A nanobody against a DUF2187 domain-containing protein from Lactobacillaceae

The nanobody covers a surface where strands carrying aspartates and leucines meet a short helix and its neighbouring loops, with several methionines among them. All structures and binding outcomes here are computed predictions, and none comes from an assay.

Target sequence: MSELIPQECDVVILKTGERVGLMDQLDETHFLPDYGVETPEQEEKTMAMMPISIDDIEKVVYRPKGTLK

Starting nanobody: QVQLQESGGGLVQAGGSLRLSCAASGRTSSLKSMGWFRQAPGKEREFVAAVIFSTGRTYYADSVKGRFTISRDNAKNTVFLQMNSLKPEDTAVYYCAGRGVEYYGGSWEVVDYWGKGTQVTVSS

Structure prediction before any mutation:
Amino acid sequence: MSELIPQECDVVILKTGERVGLMDQLDETHFLPDYGVETPEQEEKTMAMMPISIDDIEKVVYRPKGTLK
Amino acid sequence: QVQLQESGGGLVQAGGSLRLSCAASGRTSSLKSMGWFRQAPGKEREFVAAVIFSTGRTYYADSVKGRFTISRDNAKNTVFLQMNSLKPEDTAVYYCAGRGVEYYGGSWEVVDYWGKGTQVTVSS
Repeated sequence: MSELIPQECDVVILKTGERVGLMDQLDETHFLPDYGVETPEQEEKTMAMMPISIDDIEKVVYRPKGTLK
Repeated sequence: QVQLQESGGGLVQAGGSLRLSCAASGRTSSLKSMGWFRQAPGKEREFVAAVIFSTGRTYYADSVKGRFTISRDNAKNTVFLQMNSLKPEDTAVYYCAGRGVEYYGGSWEVVDYWGKGTQVTVSS
């Protein structure tokens, strides 16, 4: 199976099923997630700034054009 | 270690405006967001507004949407809260808050920083 390695600005699916954006890359394997703005819960989770590991990510589902690796 | 310093509080008539400032100093490179909370006497501290540094996205409590605006000085770790159409119910101590993400002992940790607070009093 061909896989993209997650990077900053990607949209991913977490192993929990959640769709998140990777808004900051802390190191090669850790990111700050953006859960979106549709519900207050999503906003609260984004503002919590709880890091996720690359091991929490199921797959990359969108990569914006023009982002650097 | 980040230090937050608020300014701009005071007494204002209902319908008036105030602008709060918060300057961050120290190890500010770890800061990922800043914002404002407030606490009125006999009430719990409540969220007012925040800005995420990497995205520029802003967040507001429902009670202040359309009246308050948070903004950031691009050159400094300084945020502002423009408060318009003030009501007596906005009377509170306003606290600047910052959230950093720092590497300790092999893991990334969330660290919160708080200012001392500044009094805002809105009279009828």

Numbering runs sequentially along each chain, without an antibody scheme. The binder's CDR1 puts K32 against target D24, L32 and M49, CDR2 reaches from target M23 to M47, and CDR3 spans the strand around L26 and the stretch from M47 to P51. Every change is made in the binder and compared with the working design, the best so far.

We begin with V110I in CDR3, where the valine rests against target M50. With V110I in place, the binder is predicted to underperform the starting design. Isoleucine reaches target M49 as well as M50, and binder R99 gains a hydrogen bond to the backbone of target A48. The added contacts do not explain the loss, though space may be tight here.

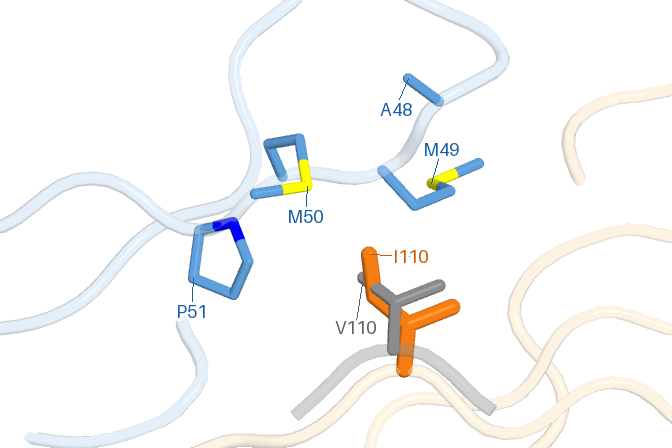
V110I near target A48, M49, M50 and P51, with the old side chain gray, the new one orange and target residues blue. Throughout, dashed lines are the polar contacts of just the one model drawn; the text counts only contacts that most of the models share.

R99Y/W108F alters CDR3 in two places. R99 hydrogen-bonds to the target's M47 backbone and touches A48 and M49, while W108 covers target L26, D27, H30 and P51 and hydrogen-bonds to D27. The pair greatly weakens predicted binding. No reliable binding arrangement emerges. Phenylalanine lacks the indole NH and tyrosine lacks arginine's charge and flexibility, so either could be responsible.

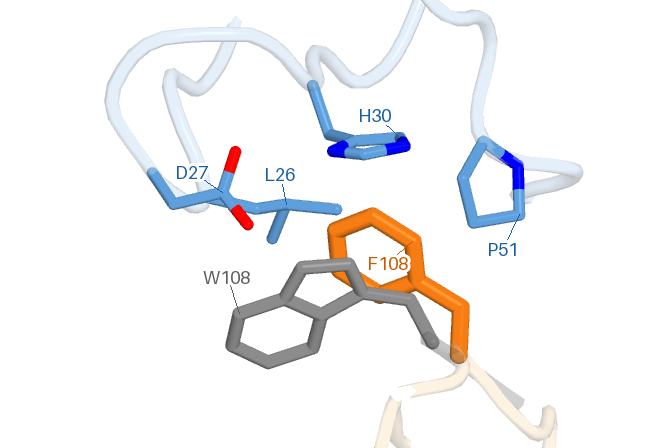
W108F laid onto the earlier design's pose, beside target L26, D27, H30 and P51.

In S33Y/R57F, the CDR1 serine only grazes target M49, while the CDR2 arginine forms a salt bridge with target D34 and lies against V37. This binder is expected to stick far less well than the working design. Y33 meets target M47 and M49, and binder Y59 picks up V37, but F57 merely brushes D34 and binder I52 loses M23. The missing salt bridge is a plausible cause, as is crowding by the new tyrosine.

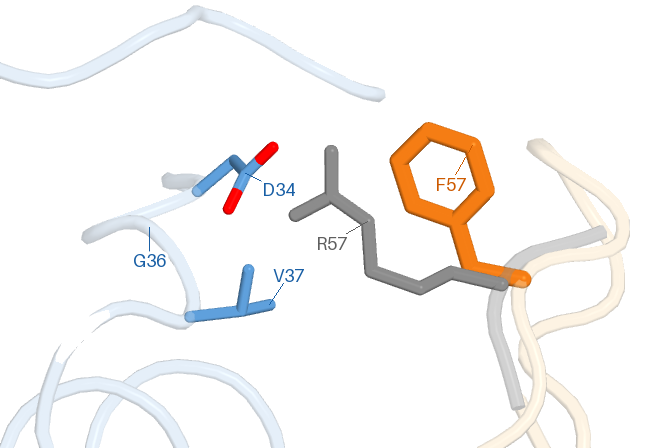
R57F with target D34, G36 and V37.

I52T changes a CDR2 residue that sits against target M23 and M49. It seems to hurt predicted binding. Threonine keeps M49 but loses M23, suggesting that a longer, nonpolar side chain is needed to span the methionines.

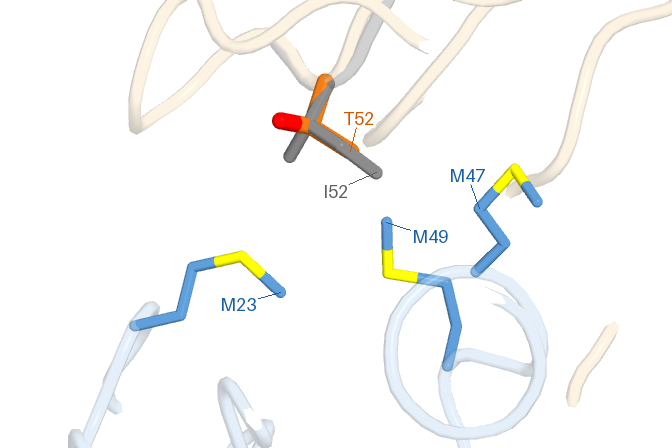
I52T with target M23, M47 and M49.

R57D reverses the charge of the arginine that pairs with target D34 and touches V37. Under this variant, the modelled interaction is strongly disfavoured. The binder finds no dependable placement, probably because a carboxylate now faces another carboxylate where there was a salt bridge.

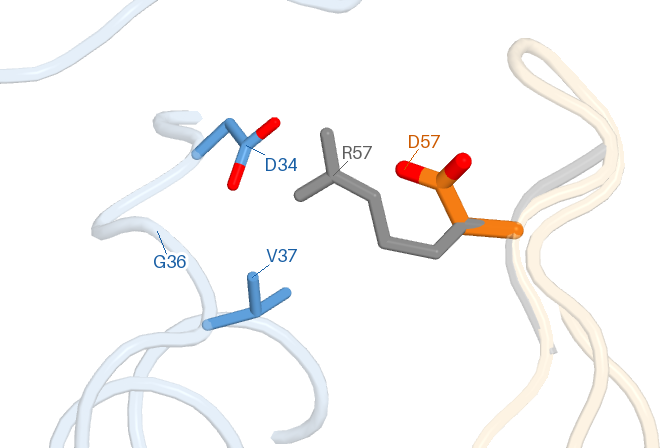
R57D laid onto the earlier design's pose, beside target D34, G36 and V37.

V110Y puts a phenol ring in place of the valine touching target M50. In this binder, the change sharply reduces predicted binding. The position on the target becomes uncertain, and the ring's bulk or its hydroxyl could be the obstacle.

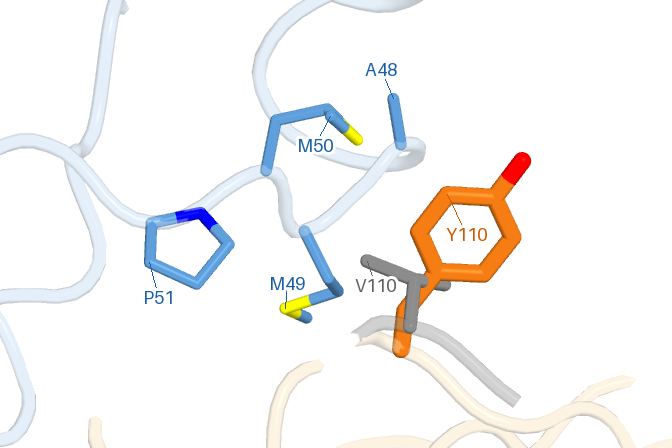
V110Y with target A48, M49, M50 and P51.

V110F replaces the same valine, next to target M50, with a ring lacking the hydroxyl. The binder is predicted to fall far short of the working design. Again no convincing complex forms. Isoleucine, tyrosine and phenylalanine all exceed valine in size, so bulk is the likely common problem.

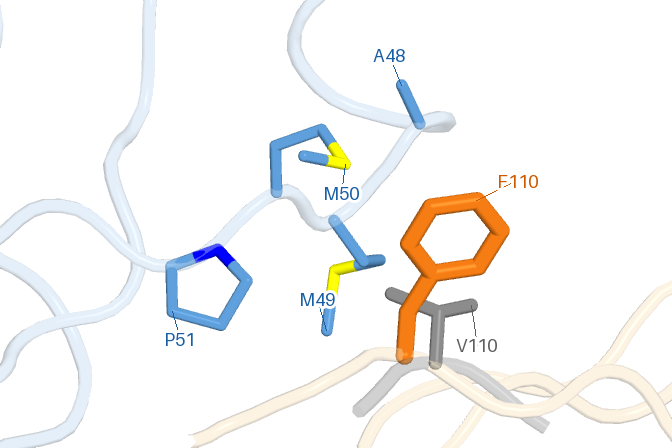
V110F with target A48, M49, M50 and P51.

R99L replaces the arginine that runs along target A48 and M49 and hydrogen-bonds to the M47 backbone. It weakens computed binding to the target. Leucine retains only M49, presumably being too short to reach the end of the helix, and it has no side-chain hydrogen-bond donor.

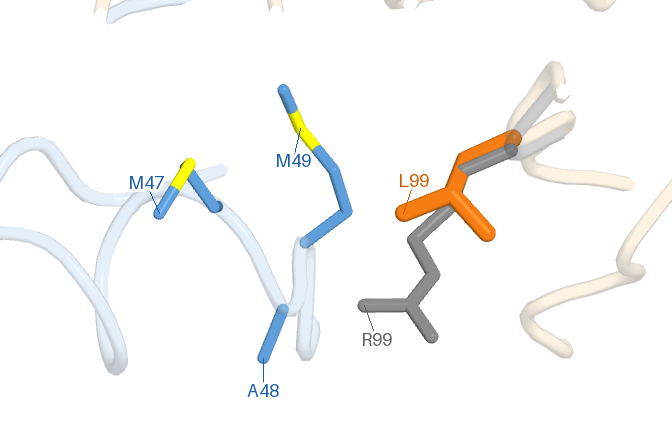
R99L with target M47, A48 and M49.

R99K/V110T changes both that arginine, which contacts target M47 through M49, and the valine against M50. The binder bearing them is predicted to stick better than the working design, and takes its place. K99 lies along target M47, A48 and M49 without the arginine's hydrogen bond, while T110 trades M50 for M49 and hydrogen-bonds to its backbone. Lysine keeps length and charge, and threonine adds a hydroxyl at about valine's size. Either could account for the gain.

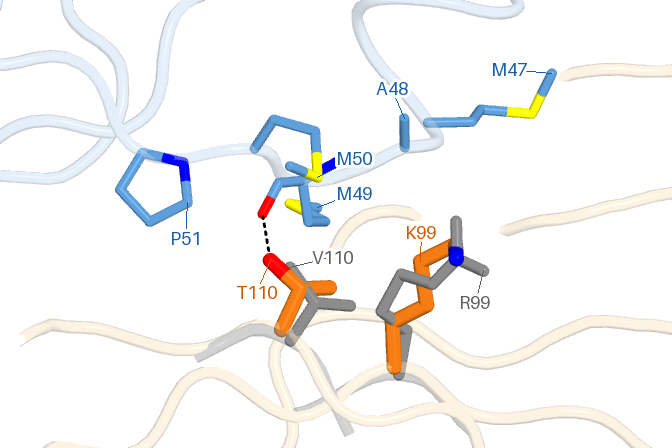
R99K/V110T with target M47, A48, M49, M50 and P51.

W108Q replaces the tryptophan that covers target L26, D27, H30 and P51. The change appears to hurt predicted binding. The nanobody adopts a different pose, with Q108 against target V37. Glutamine can also donate a hydrogen bond, so the indole's broad face is probably part of what holds CDR3 in place.

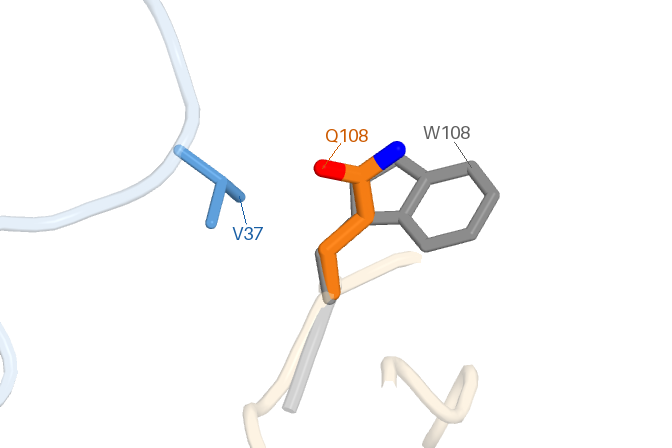
W108Q near target V37, with the old binder laid onto the new pose.

Y104I/T110V changes a CDR3 tyrosine with no consistent target contact, and the threonine bonded to the target's M49 backbone. The modelled interaction is essentially unaffected, and the working design keeps Y104 and T110. I104 makes no lasting contact either, while V110 touches target M49 and M50 without the hydrogen bond. This hints that K99 matters more than T110 in the earlier gain, provided Y104I is not masking a loss.

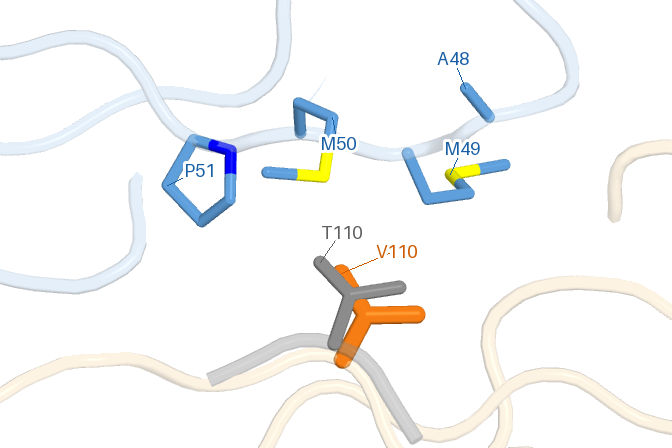
T110V with target A48, M49, M50 and P51.

I52N/S54A changes the isoleucine against target M23 and M49 and the serine hydrogen-bonded to target D24. Together they greatly reduce expected binding. No trustworthy pose is found. An amide among methionines should be unfavourable, in keeping with I52T, but alanine also removes the hydroxyl for D24, and the effects cannot be separated.

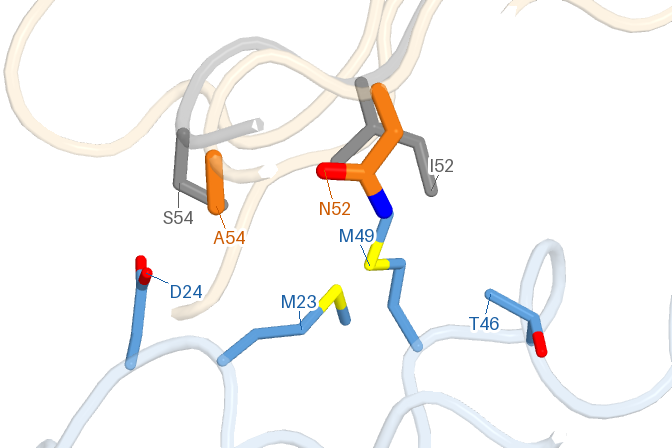
I52N/S54A with target M23, D24, T46 and M49.

T55I changes a CDR2 threonine that leans on target M23. With T55I in place, the binder is predicted to outperform the working design, so it is carried forward alongside K99 and T110. Isoleucine touches the same methionine, and its larger, wholly nonpolar surface probably suits that side chain better.

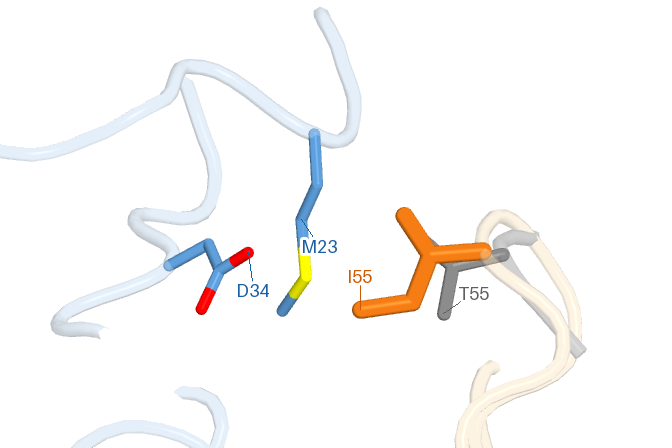
T55I with target M23 and D34.

I55N swaps that isoleucine, against target M23, for an amide. It greatly weakens predicted binding. The pose shifts, and asparagine only skims target M23 and D34. Isoleucine, threonine and asparagine rank in order of hydrophobicity, which suggests that this site rewards nonpolar contact.

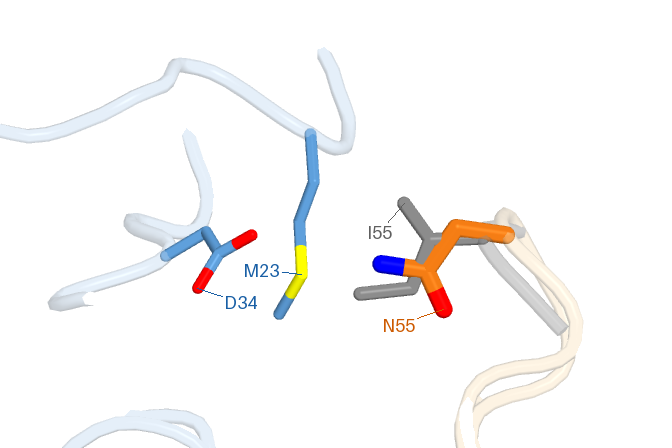
I55N with target M23 and D34.

S33I/W108P changes the serine at the edge of target M49 and the tryptophan over target L26, D27, H30 and P51. This binder is expected to hold the target far less well than the working design. Its placement cannot be settled. Proline removes the indole and may distort CDR3, although isoleucine could also crowd position 33.

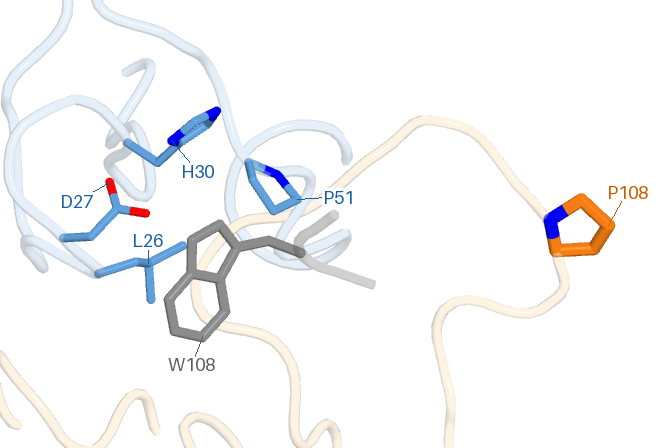
W108P laid onto the earlier design's pose, beside target L26, D27, H30 and P51.

Y59G/T110S changes the CDR2 tyrosine lying on target E43 and M47, and the threonine bonded to the target's M49 backbone. The pair seems to hurt predicted binding. Glycine makes no persistent contact, and S110 hydrogen-bonds to the backbone of target A48 instead. Target M47 loses binder F47, a framework residue, and gains binder I52. Uncovering the helix is a likely cost, though the serine may contribute.

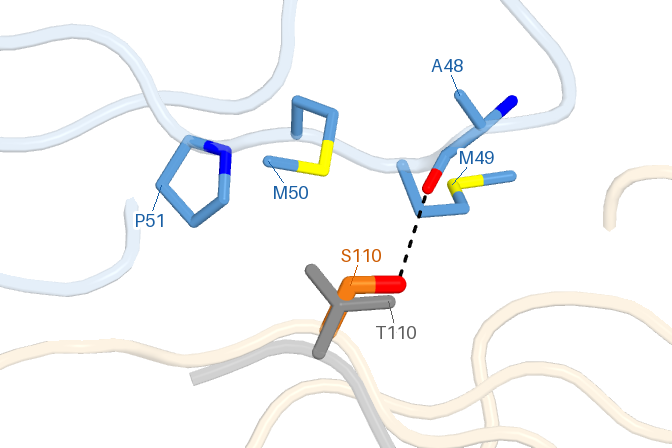
T110S with target A48, M49, M50 and P51.

The best design overall carries T55I/R99K/V110T. It is predicted to bind far better than the starting nanobody, and its interface is modelled with confidence.

Final nanobody: QVQLQESGGGLVQAGGSLRLSCAASGRTSSLKSMGWFRQAPGKEREFVAAVIFSIGRTYYADSVKGRFTISRDNAKNTVFLQMNSLKPEDTAVYYCAGKGVEYYGGSWETVDYWGKGTQVTVSS

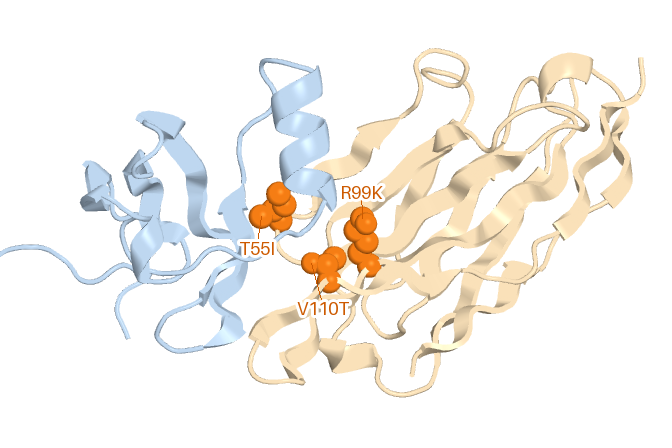
The whole final complex, with the target pale blue, the binder pale orange and side chains that differ from the start as orange spheres.

Against this target, the predictions favour nonpolar cover for the methionines and matched partners for the aspartates. In the binder, that means isoleucines at 52 and 55 against target M23, with I52 also reaching M49, and an arginine at 57 for target D34. Binder Y59 and F47 cover target M47, binder K32 and S54 engage target D24, and binder V101 meets target L26 and L32, though none of these is tested alone. CDR3 does best with tryptophan at 108 over target L26, D27, H30 and P51, a long, positively charged lysine at 99 along target M47 to M49, and a compact threonine or valine at 110.

The predictions argue against polar side chains at binder positions 52 and 55, a negative charge at 57, leucine at 99, replacing W108, and anything larger than valine or threonine at 110. Enlarging S33 also looks risky, although it is only tried alongside other changes.